# A nanobody against a RelE/ParE family toxin, swap by swap

We started with a 121-residue nanobody, modelled with its CDR2 along a strand of the target and its CDR3 against a helical surface. That target was a type II toxin-antitoxin system RelE/ParE family toxin from Methanobacteriaceae.

The target: MAYKIIIQPALKDKFDKLEHTNYKEYKMLSKKLEEMATHATIPLNHRKLFNEFEKPLLGYKWIEINDKILIFKLDQSKEVIHLYDYMPQKDIFRFKP

The starting nanobody: QVQLVETGGGLVQPGGSLRLSCTASGFTFGDYKMNWVRQAPGKGLEWLSGIYHGGKIIYYADSVKGRFTISRDNAKNTLYLQMNSLQPDDTAVYFCARKERGSPSGDFAYWGQGTQVTVSS

The predicted pose of the binder on its target:
């Protein structure tokens, strides 16, 4: 069972910039995203395999990639992962959907 | 020789649907991110959607989110755009475009000839 990953518009700009300015990091990120889409049922269905936010951001989750965090939501009914942001972990309190 | 050929355009009534195809040749299609872009009469180019190599990572412009669905079949070297709930403002020439690895956002070196979509009652 494979999910689709839909990247929110603001994150697209970050990813395009990363591809241009740090292709090595971008390639590692892209590989991890493909792995998430292919194996989504294992890591995303087991809440112990990802970190959760507290109120008011309940429902958002994050995982660590490249010493940064990837922030996402899971829509199991549509088999879609919505990606929201990719940032240094020290900046997590700045996340606003 | 890199070639991208769009098909499936035509005249459709408001609320209707069309499915565009883009057939690729002259390169390893599965190694590249692909995009759909359109140009309305008298307007500049508008990026609509992009899709990664494996077909699982997808971007949409806000103007088409929920109405358009991008997909690809790497075994057939074909990119698709399913367009639903079409309105007159969707009238444009639609192009597929290949994203070059490491290139700046919105910088596409290879385009198809385009296919005309006209939404009119």
């Amino acid at each position: 069972m494979a999910y689709k990953i839909i990247i929110q518009p603001a994150l697209k700009d970050k990813f395009d910039k990363l591809e241009h300015t740090n292709y090595k990091e971008y390639k590692m990120l892209s590989k991890k995203l493909e792995e998430m889409a292919t194996h989504a049922t294992i890591p995303l269905n087991h809440r112990k395999l990802f970190n959760e936010f507290e109120k008011p951001l309940l429902g958002y989750k994050w995982i660590e990639i490249n010493d940064k965090i990837l922030i996402f939501k899971l829509d199991q009914s549509k088999e879609v992962i919505h990606l929201y942001d990719y940032m240094p972990q020290k900046d997590i309190f700045r996340f606003k959907p | 020789q890199v070639q991208l050929v769009e098909t499936g355009g035509g005249l459709v009534q408001p609320g209707g649907s069309l499915r565009l195809s883009c057939t690729a040749s002259g390169f390893t299609f599965g190694d590249y991110k692909m995009n759909w872009v359109r140009q309305a009469p008298g307007k500049g180019l508008e990026w609509l959607s992009g899709i990664y190599h494996g077909g699982k990572i997808i971007y949409y412009a806000d103007s088409v989110k929920g109405r358009f669905t991008i997909s690809r079949d790497n075994a057939k070297n074909t990119l698709y755009l399913q367009m639903n709930s079409l309105q007159p403002d969707d009238t444009a020439v639609y192009f597929c475009a290949r994203k070059e690895r490491g290139s700046p956002s919105g910088d596409f070196a290879y385009w198809g000839q385009g296919t005309q979509v006209t939404v009119s009652s």

Numbering runs sequentially along each chain, without an antibody scheme. Binder residues 55, 56 and 58 made backbone hydrogen bonds to the target strand, while Ile57 lay against target Ile5, Ile7, Leu33 and Glu34. Binder Lys33 and Lys99 both formed salt bridges with target Glu19. Every structure and outcome here was computed; none was measured.

Each round began from the parent, the best design up to that point.

## Round 1: Lys56Gln, Ile58Ser, Glu100Ile

The short version for these swaps: far worse predicted binding. Binder Lys56 and Ile58 had paired with the target strand, whereas Glu100 had no lasting contact. The variant could not be placed reliably. Serine favors strands less than isoleucine does, which may have mattered.

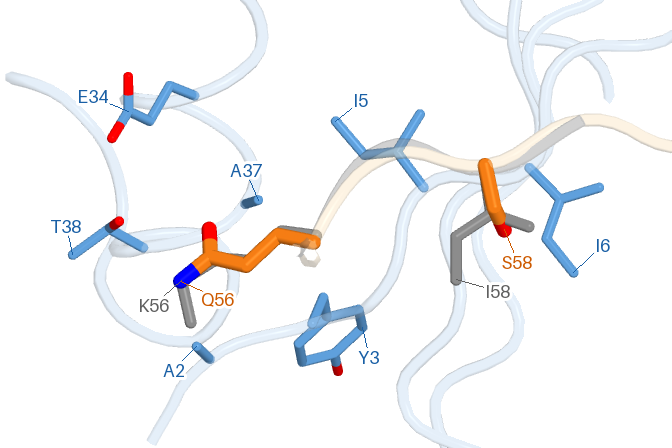
Lys56Gln and Ile58Ser near target Ile5 and Ala37, with old side chains gray, new ones orange and target residues blue. The close-ups each come from a single predicted structure, whose polar contacts are dashed; a bond that most other predictions lack is treated as absent in the text.

## Round 2: Gly54Arg, Lys56Asn, Ile58Leu, Lys99Arg

Relative to the parent, this variant was predicted to bind about the same. Binder Arg54 gained a salt bridge to target Glu34, Arg99 reached target Asp16 as well as Glu19, and the strand pairing survived. Binder Tyr52, however, stopped resting on target Tyr26, perhaps offsetting those gains. The parent stayed.

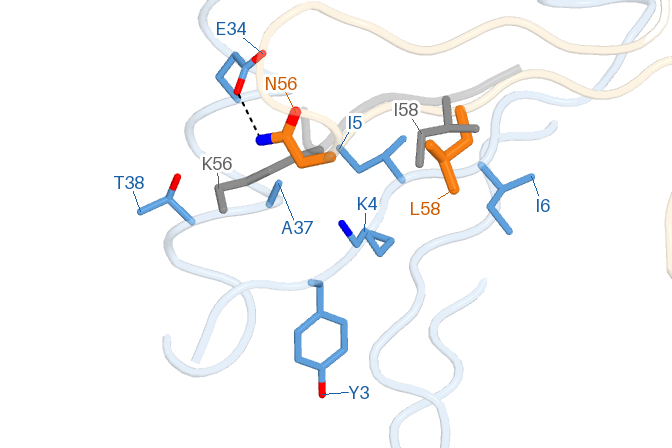
Lys56Asn and Ile58Leu beside target Ile5, Ile6 and Ala37.

## Round 3: Gly54Asp, Gly102Tyr

Bearing these swaps, the nanobody was predicted to bind far less strongly. Binder Gly102 had hydrogen-bonded through its backbone to target Glu19 and His20. No dependable pose emerged, but tyrosine may have crowded that loop, and binder Asp54 may have repelled target Glu34.

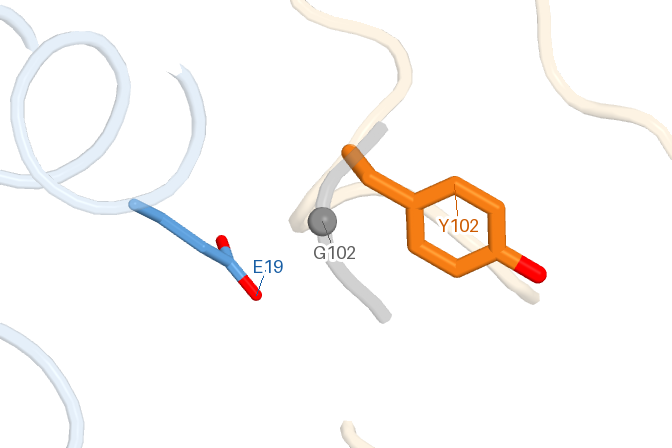
Gly102Tyr near target Glu19, with the variant laid onto the parent's pose.

## Round 4: Arg101Lys, Ser105Lys

In short, this pair left predicted binding about the same, and it was not kept. Binder position 101 let go of target Tyr23, while 105 traded a hydrogen bond to target Asp16 for a salt bridge to Asp13. Loss and gain may have balanced.

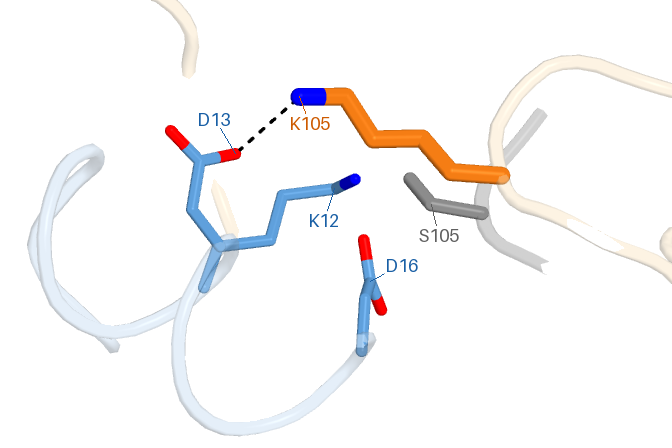
Ser105Lys beside target Lys12, Asp13 and Asp16.

## Round 5: Tyr52Phe, Arg101Pro

Compared with the parent, this variant was predicted to bind better, and it became the new parent. The contacts don't explain why. Lacking a hydroxyl, binder Phe52 lost the hydrogen bond to target Tyr26, and Pro101 only grazed target Tyr23, where arginine had rested. Proline may have steadied CDR3, but neither swap was tested alone.

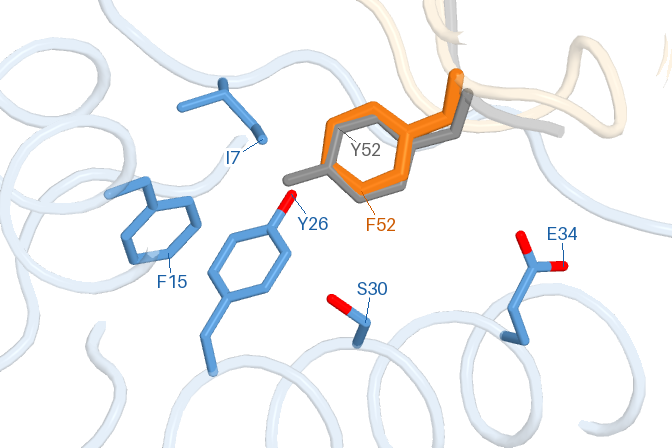
Tyr52Phe among target Ile7, Tyr26 and Ser30.

## Round 6: Ile58Phe, Tyr59His, Lys99Val, Gly102Thr

With these swaps, the nanobody was expected to bind far more weakly. Its placement was uncertain. Binder Tyr59 had lain against target Ile7 and Lys12, and valine could not reproduce Lys99's salt bridge to target Glu19, so several losses were plausible.

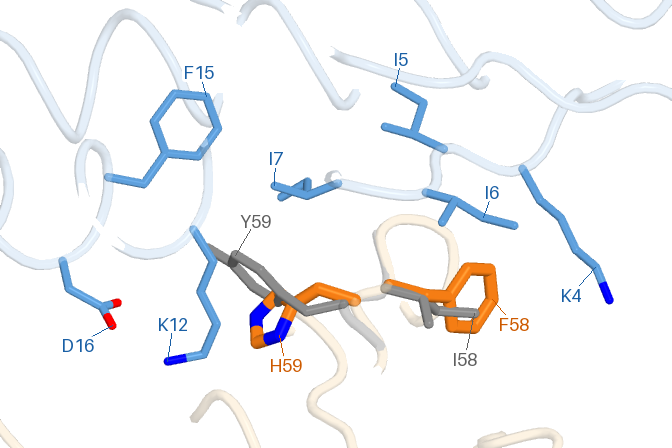
Ile58Phe and Tyr59His near target Ile5, Ile7 and Lys12.

## Round 7: Tyr59Gln, Gly102Tyr, Ser105Lys

The short version here: far worse computed binding, with no trustworthy pose. Binder Lys105 had been tolerated in round 4, so suspicion fell on removing the ring that covered target Ile7, or on enlarging the glycine next to target Glu19.

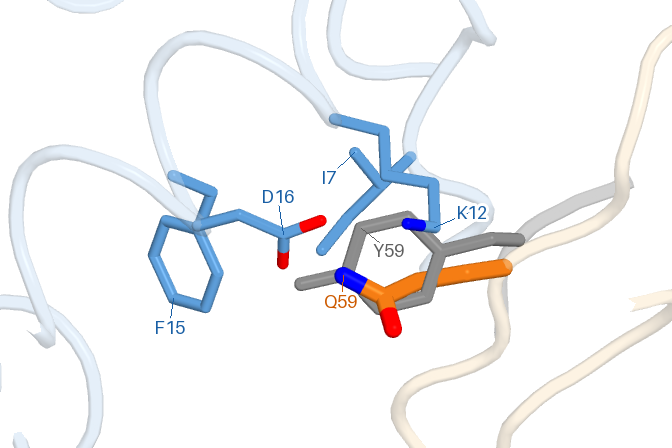
Tyr59Gln beside target Ile7 and Lys12.

## Round 8: Lys33Glu, Lys56His, Ile58Leu, Ser105Lys

Relative to the parent, this variant was expected to bind better, and all four swaps went forward. Binder His56 added packing against target Glu34, Leu58 against target Lys4, and Phe52 against target Ser30. Binder Lys105 still touched target Asp16, without serine's hydrogen bond.

Oddly, binder Glu33 now faced target Glu19 with a like charge, though it still hydrogen-bonded to target Tyr26. The added packing may have outweighed that repulsion.

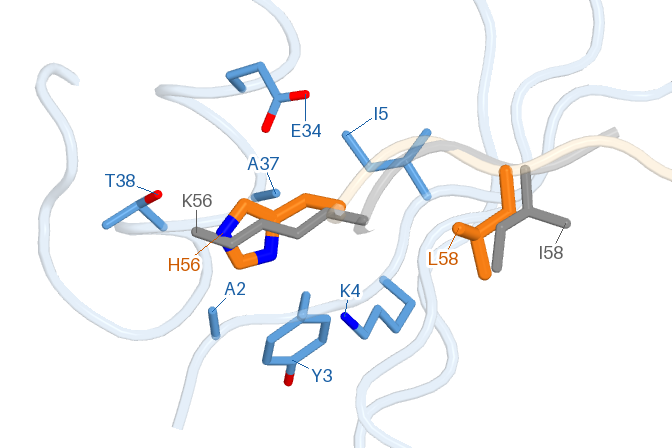
Lys56His and Ile58Leu near target Lys4, Glu34 and Ala37.

## Round 9: His56Lys, Leu58Ile, Lys105Pro

Carrying these swaps, the nanobody was predicted to bind less strongly. Binder position 56 exchanged target Glu34 for Ala2, position 58 exchanged target Lys4 for Ile6, and Pro105 met target Asp16 and Lys17. Binder Phe52 also came off target Tyr26. Strand pairing held, so the altered packing may have been the cost.

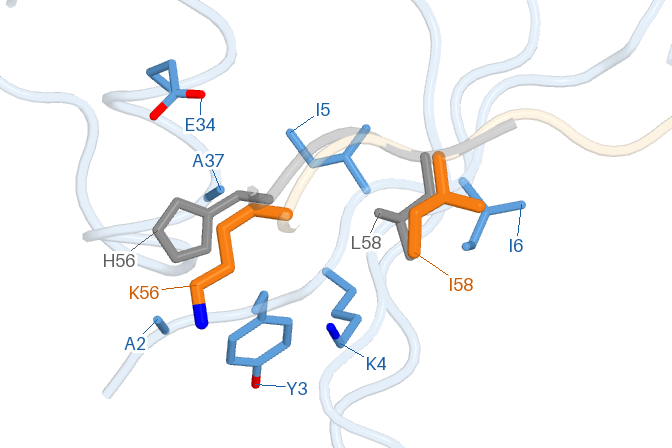
His56Lys and Leu58Ile beside target Ala2, Lys4 and Ile6.

## Round 10: Ile57Phe, Leu58Val, Tyr59Met

In brief, predicted binding was far worse. Binder Ile57 had nestled between the target's strand and helix, with Leu58 on target Lys4 and Tyr59 on target Ile7. Reshaping all three may have spoiled that fit, but there was no reliable pose to inspect.

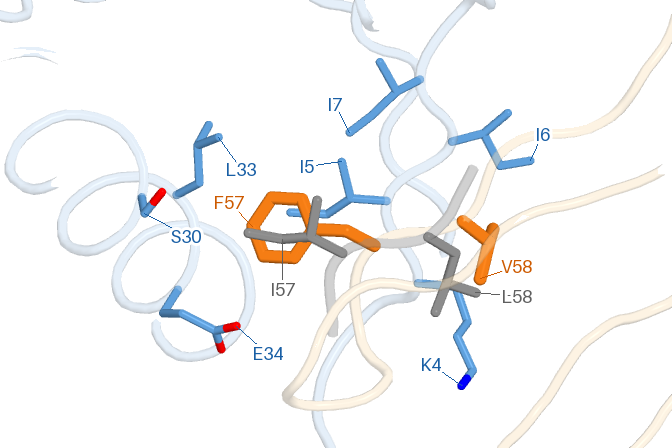
Ile57Phe and Leu58Val near target Ile5, Ile7 and Leu33.

## Round 11: Glu100Asp, Pro104Lys

Set against the parent, this variant was predicted to bind worse. Binder Pro104 had leaned on target His20, and Glu100 had brushed target Glu19. Neither replacement held a contact, and binder Phe52 left target Ser30. A flexible lysine may have been a poor substitute for proline's compact ring.

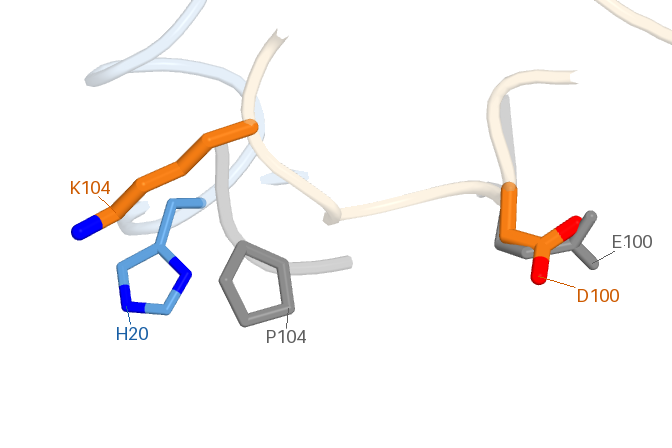
Pro104Lys and Glu100Asp with target His20.

## Round 12: Ile57Phe, Ser103Leu

With this pair, the computed binding was far weaker. Binder Phe57 kept isoleucine's partners and added target Ala37, while Leu103 merely skimmed target Asp16. But binder Glu33 lost its hydrogen bond to target Tyr26, and Phe52 its packing against target Tyr26 and Ser30. The larger ring may have pushed these neighbors away.

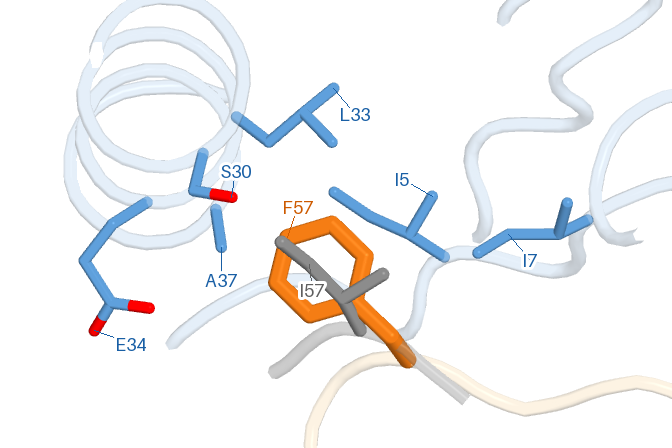
Ile57Phe among target Ile5, Ile7, Leu33 and Ala37.

## Round 13: Leu58Pro, Tyr59Arg, Gly102Tyr, Pro104Gly

The short version for this set: far worse modelled binding, and no settled pose. Binder Leu58 had made backbone hydrogen bonds with target Ile5 and Ile7, and proline lacks the amide hydrogen for such pairing. The other swaps also replaced contacting residues and could share the blame.

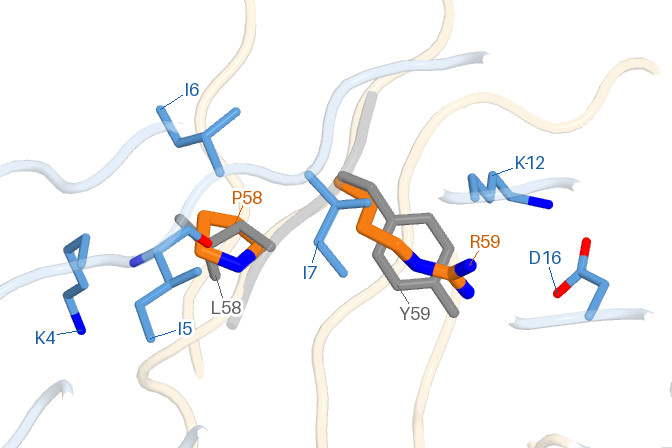
Tyr59Arg and Leu58Pro near target Ile5, Ile7 and Lys12, with the variant laid onto the parent's pose.

## Round 14: His56Tyr, Leu58Ser, Lys99Asn, Pro101Met

Relative to the parent, these swaps were expected to make binding far worse. The model offered no firm placement. Binder Asn99 lacked the charge that had paired with target Glu19, Ser58 offered little to pack against target Lys4, and Met101 replaced the proline on target Tyr23. Any of these could have contributed.

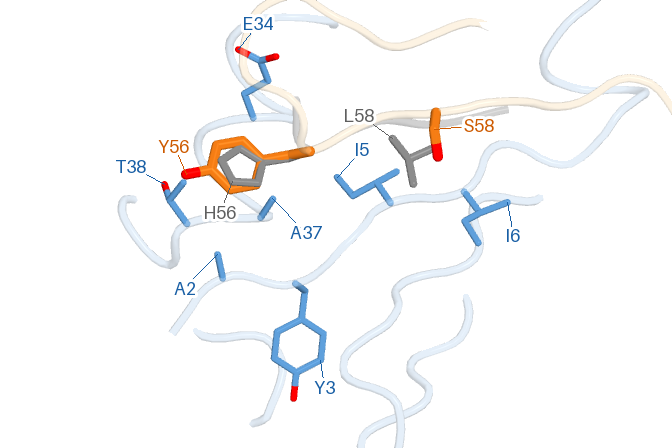
His56Tyr and Leu58Ser beside target Ile5, Glu34 and Ala37.

## Round 15: His53Asp, Ile57Glu, Pro101Trp, Ser103His

Bearing this set, the nanobody was predicted to bind far less strongly. Without a credible pose, we can only infer why. Binder Glu57 would have brought charge into isoleucine's largely hydrophobic site, and both new acids could have repelled target Glu34.

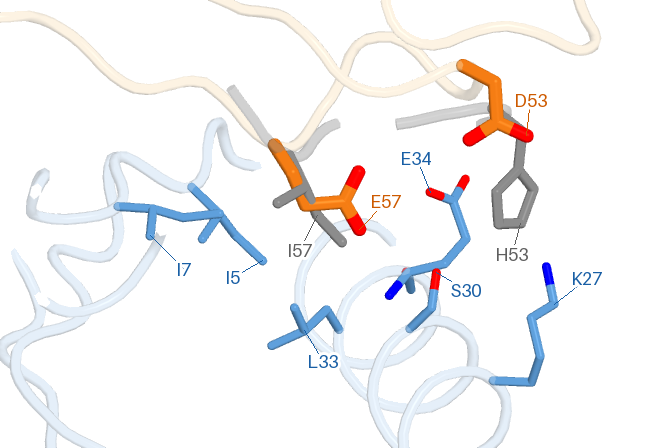
Ile57Glu and His53Asp near target Ile7, Leu33 and Glu34.

## Round 16: Glu33Lys, His56Lys, Lys105Pro

In short, predicted binding was better, and this variant became the parent. Binder Lys33 restored the salt bridge to target Glu19, Lys56 touched target Ala2 and Ala37, and Pro105 sat on target Asp16, although Phe52 came off target Tyr26.

Round 9 had also carried Lys56 and Pro105, but with Glu33 and Ile58. The difference therefore pointed to binder Lys33, Leu58 or both.

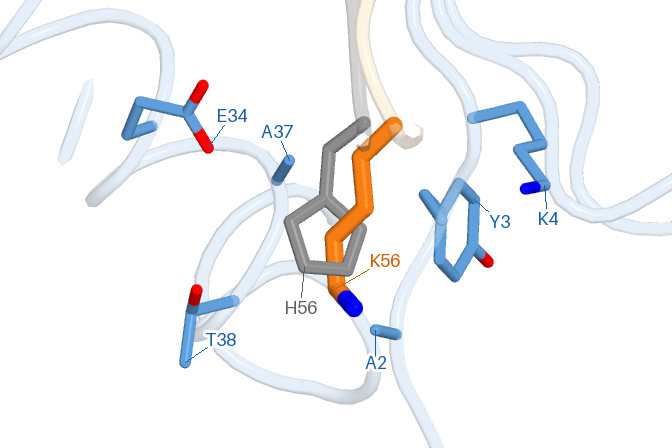
His56Lys beside target Ala2, Glu34 and Ala37.

## Round 17: Leu58Tyr, Pro105Lys

Compared with the parent, this variant was predicted to bind worse. Binder Tyr58 kept the strand pairing, and Lys105 added a salt bridge to target Asp13. Yet backbone hydrogen bonds vanished between binder Gly55 and target Lys4 and between binder Gly102 and target His20, and Lys56 left target Ala2. Both loops may have shifted.

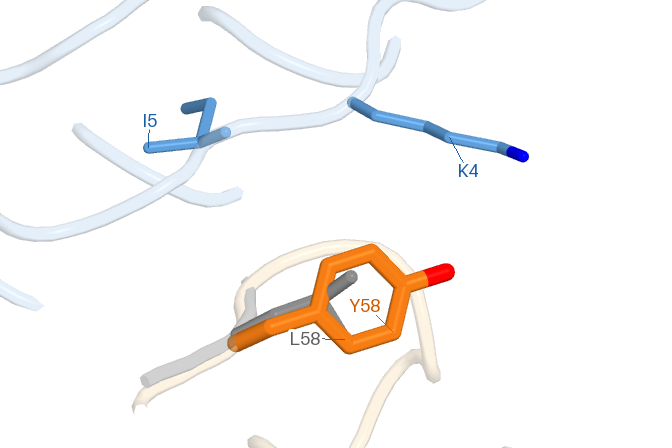
Leu58Tyr beside target Lys4 and Ile5.

## What this target wants from a binder

The best design came from round 16. It differed from the start by Tyr52Phe, Ile58Leu, Arg101Pro and Ser105Pro and was predicted to bind far better, with moderate confidence in the modelled interface.

Its sequence: QVQLVETGGGLVQPGGSLRLSCTASGFTFGDYKMNWVRQAPGKGLEWLSGIFHGGKILYYADSVKGRFTISRDNAKNTLYLQMNSLQPDDTAVYFCARKEPGSPPGDFAYWGQGTQVTVSS

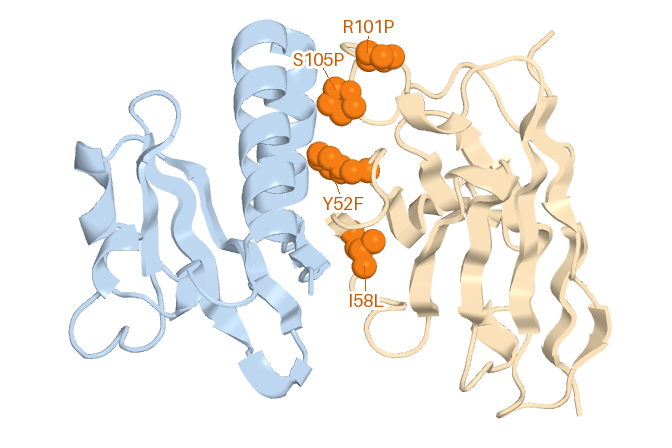
The whole final complex, with the target pale blue, the binder pale orange and side chains that differ from the start as orange spheres.

The predictions favored a CDR2 whose backbone paired with target Ile5 and Ile7 through binder positions 56 and 58. Around that pairing, they favored leucine at 58 against target Lys4, a compact hydrophobic isoleucine at 57, and aromatic rings at 52 and 59 against target Ile7.

On the helical surface, they favored positive charges at binder 33 and 99 for target Glu19, although glutamate at 33 was tolerated. The preferred CDR3 kept Gly102 and set prolines at 101, 104 and 105 against target Tyr23, His20 and Asp16, respectively.

The predictions disfavored binders with phenylalanine or glutamate at 57, serine or proline at 58, a neutral residue at 99, or replacements for Tyr59, Gly102 or Pro104. Those swaps always came with others, so each warning is an inference. Extra salt bridges to target Asp13, Asp16 or Glu34 came with no predicted gain in the variants that made them.